The target is a DUF4160 domain-containing protein.

Target sequence (residues cited without a prefix): MPTVFRADGFRFFFYSNEGDPREPVHIHVMKGDGEAKFWLHPVSVARSSGFDARTQRRLAVLVAENASVIEKAWHDHFRD

Starting antibody Fv (heavy chain H: and light chain L:, each numbered sequentially): VH: QVQLQQSGPRLVRPSQTLSLTCAISGDSVTGTGLTWNWIRQSPSRGLEWLGYTFYISNWLNDYAVSVKSRITVNPDTSRNQFTLQLNSVTPEDTALYYCARETDDGGFDYWGQGTLVTVSS VL: QSALTQPASVSGSPGQSITISCTGTSSDFGYYDSFSWYQQHPDKAPKVLLYYVDKRPSGVSSRFSGSKSGNTASLTISGLQAEDQADYHCSSDTENEPFVFGGGTKLTVL

The two are predicted to dock like this:
């Protein structure tokens, strides 16, 4: 579960063994009991638990702002 | 200064589509950290949030559960405006409709003037 | 009815302090500091008074203050004035809906 980056107390990361077949580029985020999954193409909420709607919008902004970092880390991790 | 100017019909027949437009001046519909919202008000139900459109690198939308199957909120960047479409209206959709901007750090800080829409035969 | 409960009406005299409550029907409302308050005079659009429980926008009098305890937010109006006679609405987020409004409270200044 490599961490890609942290922001505002949130941890943004990948699961190492997620998907057979391989899913489109996405990022997981957690803080406390909250967790969410975001697609990148386009940026959207795949699922969320423990985050209110405003927090989900803030997370979408963070994913969009860090999209190039996430995509580079994705390709490095999954050797795409 | 930011202003929201509403337009659209005031009488709509049952089963038809209600369409309203909110024109934005003094700001951009693609502004960072902003949601562009439709809210309605009736004596029996009070204020009721309906939905928004929200720009990041792409558009995101969210809608109230009660209308989710019938509603669309669409941005129009070329005209700097956004619209409400509410399909299959009934008399229960009779209300005063507002558009409103919401910010990360301020709630609904700018509102349109309101449009009273009556749904009847 | 709304998932946020407000008293239907409250009253006070000029110079007094009054408090309007807003209670969520589940503990979700207490988990996030997402409560906001709006003032609405007759035939006018609502105007934001407070957001994030107690944050006051520029131009809003310091007579308006907010607090939260559990899933109940409170708006306090000190030094009550005739022009404070209006409807007051609370709102908050949930996981499933970004904005839920209370039923509103009519404040009468006697």
């Amino acid at each position: 579960m490599p961490t890609v980056f942290r922001a505002d107390g949130f941890r943004f990361f990948f699961y190492s063994n997620e998907g057979d077949p391989r899913e489109p580029v996405h990022i997981h985020v957690m803080k406390g009991d909250g967790e969410a999954k975001f697609w990148l193409h386009p940026v959207s909420v795949a699922r969320s638990s423990g985050f209110d709607a405003r927090t989900q919008r803030r997370l979408a902004v963070l994913v969009a702002e860090n999209a190039s970092v996430i995509e580079k880390a994705w390709h490095d991790h999954f050797r795409d | 200064q930011v202003q929201l100017q509403q337009s659209g019909p005031r009488l709509v027949r049952p089963s038809q589509t209600l369409s309203l437009t909110c024109a934005i001046s003094g700001d951009s519909v693609t502004g960072t950290g902003l949601t562009w919202n439709w809210i309605r008000q009736s004596p029996s139900r009070g204020l009721e949030w309906l939905g928004y459109t929200f720009y990041i690198s792409n558009w995101l939308n969210d809608y109230a559960v009660s209308v989710k199957s019938r509603i669309t909120v669409n941005p129009d960047t070329s005209r700097n405006q956004f619209t409400l479409q509410l399909n299959s209206v009934t008399p229960e959709d009779t209300a005063l409709y507002y558009c409103a901007r919401e910010t990360d750090d301020g709630g609904f800080d700018y509102w349109g003037q309101g449009t009273l829409v009556t749904v009847s035969s | 009815q709304s998932a946020l409960t407000q008293p239907a009406s409250v009253s006070g005299s000029p110079g007094q302090s009054i408090t309007i409550s807003c209670t969520g029907t589940s503990s979700d409302f207490g988990y996030y500091d997402s409560f906001s308050w709006y003032q609405q005079h007759p035939d006018k659009a609502p105007k934001v008074l407070l957001y994030y429980v107690d944050k006051r926008p520029s131009g809003v009098s310091s007579r308006f203050s907010g607090s939260k305890s559990g899933n109940t937010a409170s708006l306090t109006i000190s030094g009550l004035q005739a022009e404070d006679q209006a409807d007051y609405h609370c709102s908050s987020d949930t996981e499933n809906e970004p904005f839920v409004f209370g039923g509103g409270t009519k404040l009468t200044v006697l």

All structures here, and all gains and losses in binding, are computed rather than measured.

Problem 1. Suppose H:I56->T/L:Y52->F is introduced into the starting design, the first baseline. What happens to binding?

Solution. It probably weakens. In the baseline, H:I56 lies against target V43, A60, V61 and A64, and L:Y52 against R54. Polar threonine may suit that hydrophobic patch poorly, but the variant cannot be placed reliably, and neither edit can be blamed alone.

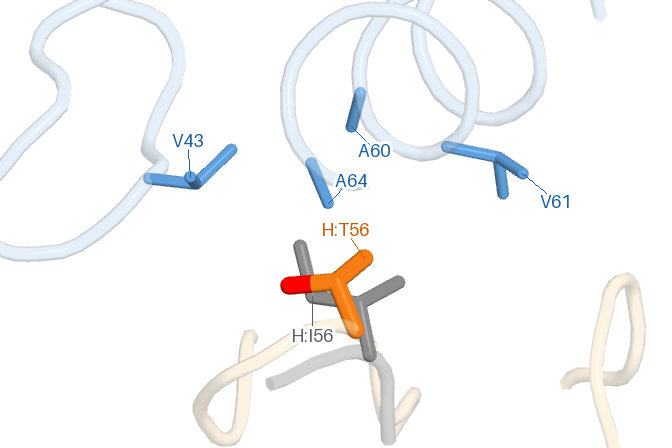
H:I56->T near target V43, A60, V61 and A64, with the old side chain gray, the new one orange and target residues blue. Throughout, dashed lines are the polar contacts of just the one model drawn; a bond that most other predictions lack is treated as absent in the text.

Problem 2. True or false: the L:E95->M variant is predicted to bind less tightly than the baseline.

Solution. True. L:E95, in CDR-L3, hydrogen-bonds to the backbone of target G50 and, through its own backbone, to Q56. The variant has no dependable model, but methionine presumably forfeits the bond to G50.

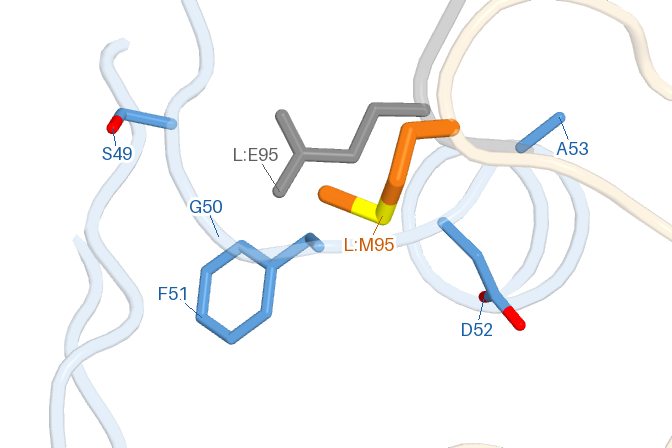
L:E95->M beside target residues S49 to A53.

Problem 3. Characterise the effect of H:L60->I/L:T94->F on binding.

Solution. Very unfavourable: predicted binding suffers greatly. H:L60 rests on target S44, while L:T94 shares a backbone hydrogen bond with A53. A bulky ring might disturb that pairing, but no clear binding mode emerges to separate the edits.

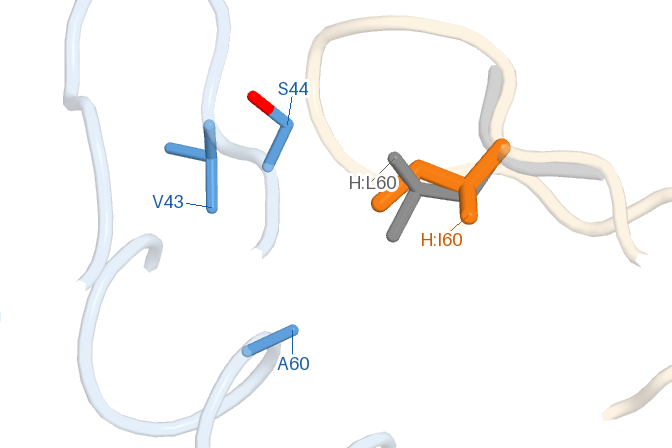
H:L60->I, overlaid on the baseline's pose, near target V43, S44 and A60.

Problem 4. Does L:T94->I/L:P98->W bring about stronger binding than the baseline's?

Solution. No, modelled binding weakens. Both original CDR-L3 residues meet target A53, threonine through its backbone and proline by packing. Larger side chains may crowd or reshape the loop, though the variant's contacts are uncertain.

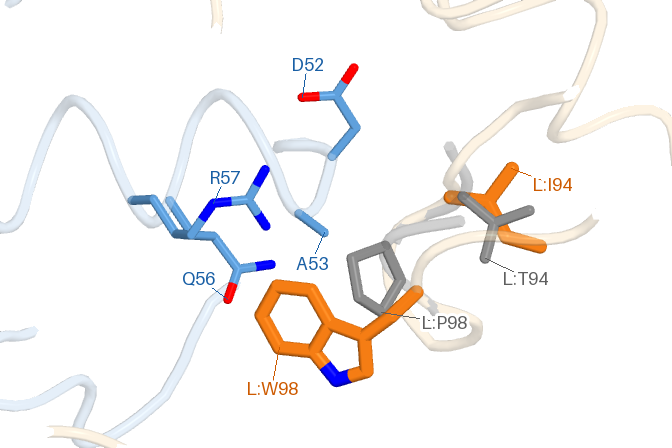
L:T94->I/L:P98->W near target D52, A53, Q56 and R57.

Problem 5. Suppose H:G33->R/H:T35->A is introduced into CDR-H1. What happens to binding?

Solution. It likely improves, and this variant becomes the baseline. H:G33 has no lasting contact, whereas arginine reaches target E65 to form a salt bridge, despite the nearby positive R58. H:A35 only grazes R57, where threonine packs. Elsewhere, L:F99 settles against R54 and H:E102 loses its salt bridge to that residue. The bridge to E65 plausibly explains the gain, but this step does not isolate it.

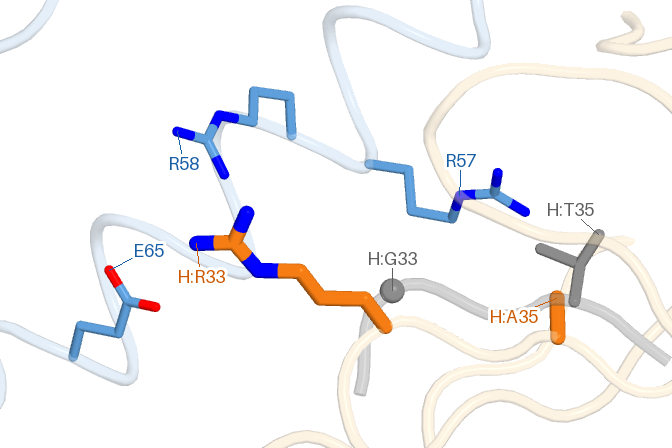
H:G33->R/H:T35->A with target R57, R58 and E65.

Problem 6. True or false: the H:R33->D/H:F54->Y variant binds less tightly than the baseline.

Solution. True, and by a wide predicted margin. Aspartate puts a negative charge where H:R33 pairs with target E65, and tyrosine adds a hydroxyl to the ring lying against R57. Repulsion from E65 is a reasonable suspect, without a reliable structure to confirm it.

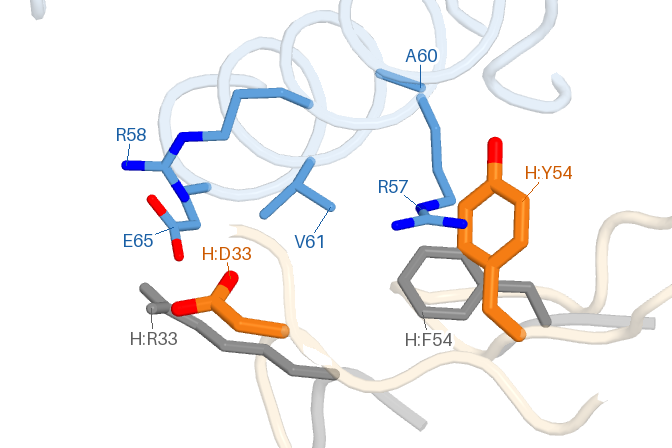
H:R33->D/H:F54->Y near target R57, R58, V61 and E65.

Problem 7. Characterise the effect of H:A35->V/H:Y52->G on binding.

Solution. Strongly unfavourable in the prediction. H:Y52, in CDR-H2, packs against target R57, which H:A35 just brushes. Glycine removes the ring, and valine probably cannot replace that surface. How the variant would sit is unclear.

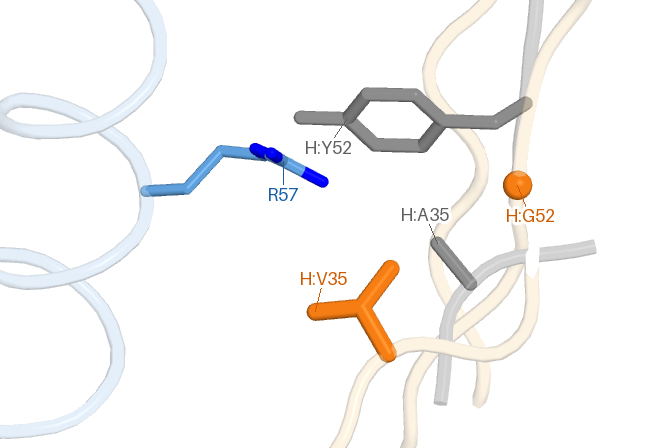
H:A35->V/H:Y52->G around target R57.

Problem 8. Does H:R33->W/L:E97->F bring about stronger binding than the baseline's?

Solution. No, computed binding falls sharply. Tryptophan cannot keep the salt bridge to target E65, and phenylalanine replaces a charged residue that only skims A53. Either could contribute, and the new contacts cannot be assigned with confidence.

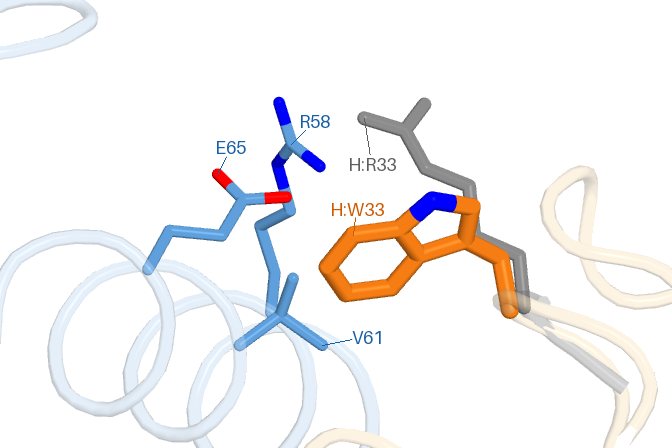
H:R33->W, overlaid on the baseline's pose, near target R58, V61 and E65.

Problem 9. Suppose H:I56->V is introduced alone. What happens to binding?

Solution. Probably little changes, so the baseline stays. The shorter CDR-H2 side chain gives up target V43 and A60 but retains V61 and A64, which appears to be enough hydrophobic contact.

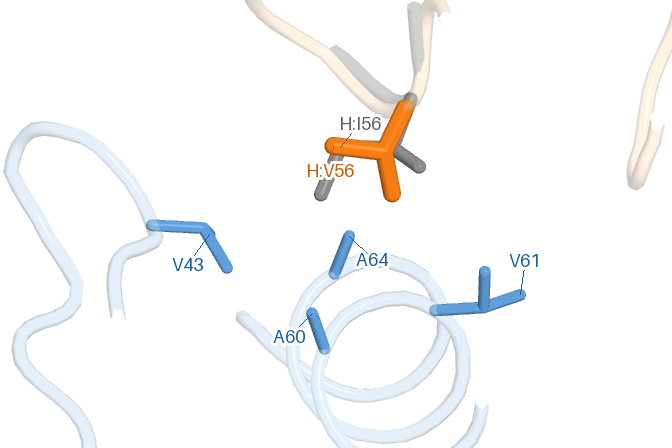
H:I56->V with target V43, A60, V61 and A64.

Problem 10. True or false: the H:I56->V/L:F99->N variant binds less tightly than the baseline.

Solution. False; it is predicted to bind more tightly, and both edits are kept. Valine again holds target V61 and A64. L:N99 makes only glancing contact with R54, where phenylalanine packs, and L:D93 also stops packing there. Meanwhile, H:A35 closes against R57 and H:D104 gains a salt bridge with R58. Since valine alone is neutral, the gain probably depends on L:F99->N, perhaps by letting the interface resettle.

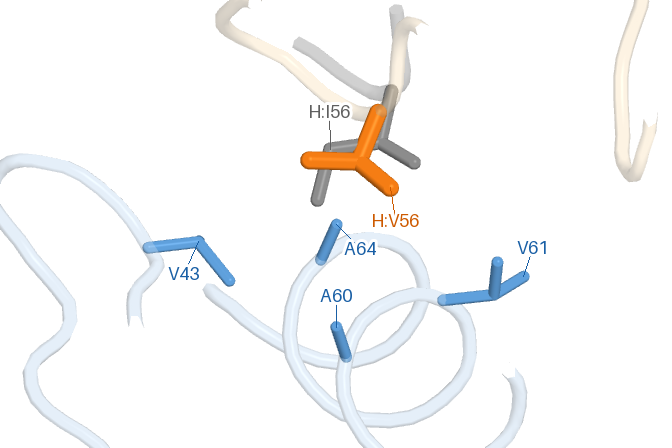
The H:I56->V edit of this pair, beside target V43, A60, V61 and A64.

Problem 11. Characterise the effect of L:D93->S on binding.

Solution. Highly favourable: predicted binding improves greatly, giving a new baseline. L:D93 forms a salt bridge with target R54 and bonds to its backbone, but sits close to the negative D52. Serine instead hydrogen-bonds to D52 and to the backbone of A53 and R54, and nestles against D52 and R54. The backbones of L:S34 and L:P98 gain bonds to R54, while L:Y52 loses its packing there. Replacing repulsion with hydrogen bonds apparently outweighs the lost salt bridge.

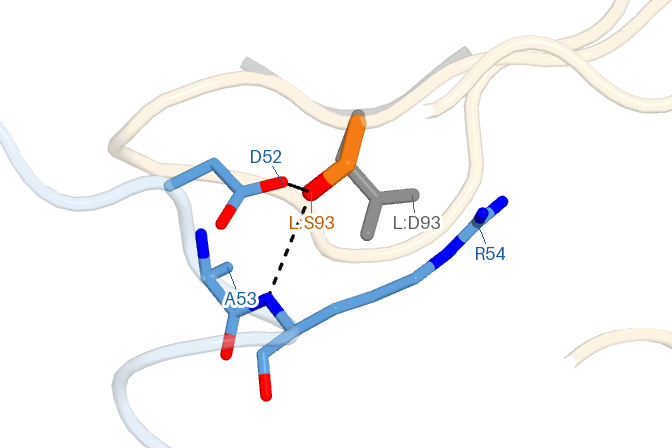
L:D93->S with target D52, A53 and R54.

Problem 12. Does H:A35->T/H:F54->L bring about stronger binding than the baseline's?

Solution. No; modelled binding roughly matches the baseline, which is retained. Both positions lie against target R57 before and after, although H:V56 loses a contact it now has with V43. An aromatic ring seems dispensable at H:54, at least in this pairing.

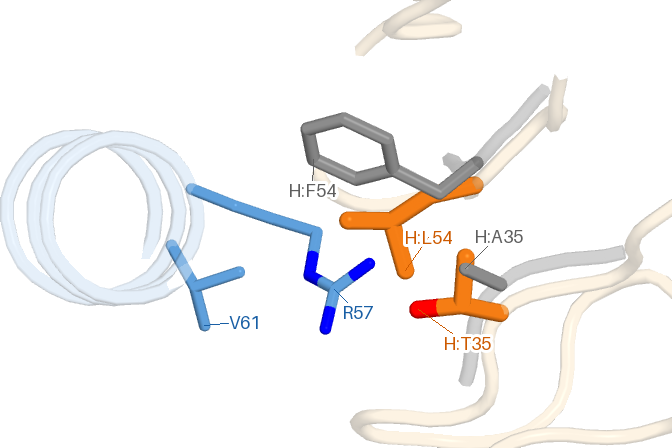
H:A35->T/H:F54->L near target R57 and V61.

Problem 13. Suppose H:S57->Y is introduced into CDR-H2. What happens to binding?

Solution. It probably weakens. Serine lightly touches target V43 and A64, and tyrosine just as lightly touches A64 and A67. Neighbouring H:V56 loses its packing against V43, so the ring may disturb the loop while adding little.

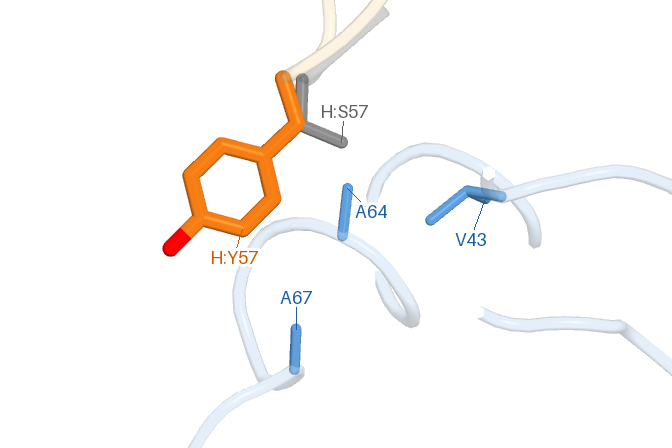
H:S57->Y near target V43, A64 and A67.

Problem 14. True or false: the L:Y32->F/L:T94->D variant binds less tightly than the baseline.

Solution. False; predicted binding is roughly equal, and the edits are not kept. In CDR-L1, phenylalanine covers target G50, F51 and D52 as tyrosine does, while L:D94 preserves the backbone bond to A53. Neither contact appears to need the original hydroxyl.

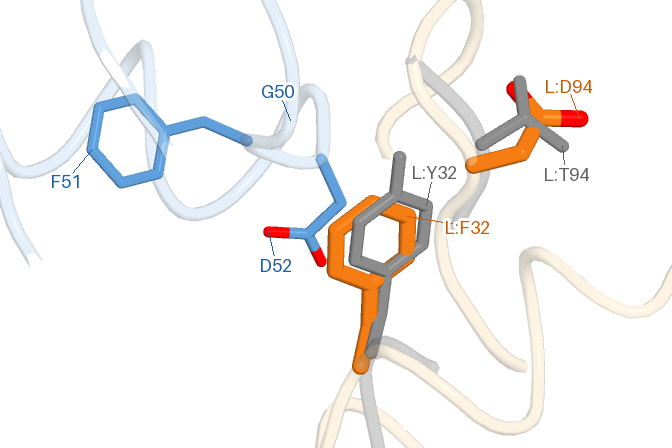
L:Y32->F/L:T94->D beside target G50, F51 and D52.

Problem 15. Characterise the effect of L:T94->Y/L:E95->Y on binding.

Solution. Very unfavourable: computed binding drops steeply. The hydrogen bonds to target G50, A53 and Q56 give way to faint contacts with F51, D52, A53 and Q56. The rings probably keep CDR-L3 from approaching closely enough to bond.

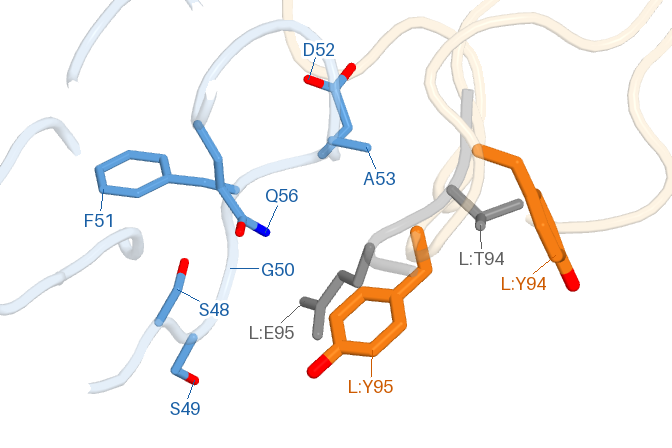
L:T94->Y/L:E95->Y near target residues S48 to A53 and Q56.

The best design comes from step 11. It carries H:G33->R/H:T35->A/H:I56->V/L:D93->S/L:F99->N and is predicted to bind far better than the start, with a confidently modelled interface.

Final sequence: VH: QVQLQQSGPRLVRPSQTLSLTCAISGDSVTGTRLAWNWIRQSPSRGLEWLGYTFYVSNWLNDYAVSVKSRITVNPDTSRNQFTLQLNSVTPEDTALYYCARETDDGGFDYWGQGTLVTVSS VL: QSALTQPASVSGSPGQSITISCTGTSSDFGYYDSFSWYQQHPDKAPKVLLYYVDKRPSGVSSRFSGSKSGNTASLTISGLQAEDQADYHCSSSTENEPNVFGGGTKLTVL

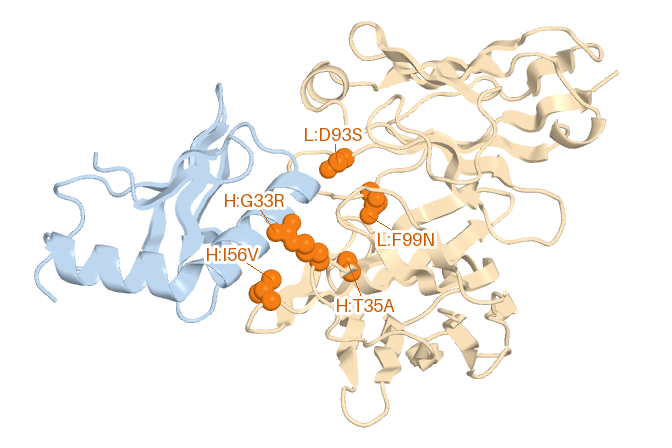
The final complex, with the target pale blue, the binder pale orange and side chains that differ from the start as orange spheres.

Where the target's loop runs into a helix, from G50 to R54, the predictions favour close hydrogen bonding by CDR-L3. That means small, neutral serine at L:93, glutamate at L:95, asparagine at L:99 (which bonds to R54 in the final model), and undisturbed backbone contacts at L:94 and L:98. An aromatic ring at L:32 covers the same target loop.

Further along the helix, they favour surrounding R57 with H:Y52, a small residue at H:35, a hydrophobic one at H:54 and the negative charge of H:E102. Arginine at H:33 pairs with E65, valine or isoleucine at H:56 meets V61 and A64, and H:N58 bonds to the backbone of V43.

The predictions argue against a negative charge at L:93 beside D52, methionine at L:95 and tyrosine at H:57. Less certainly, because the edits come in pairs, they also disfavour large hydrophobic or aromatic residues at L:94 and the loss of H:R33 or H:Y52.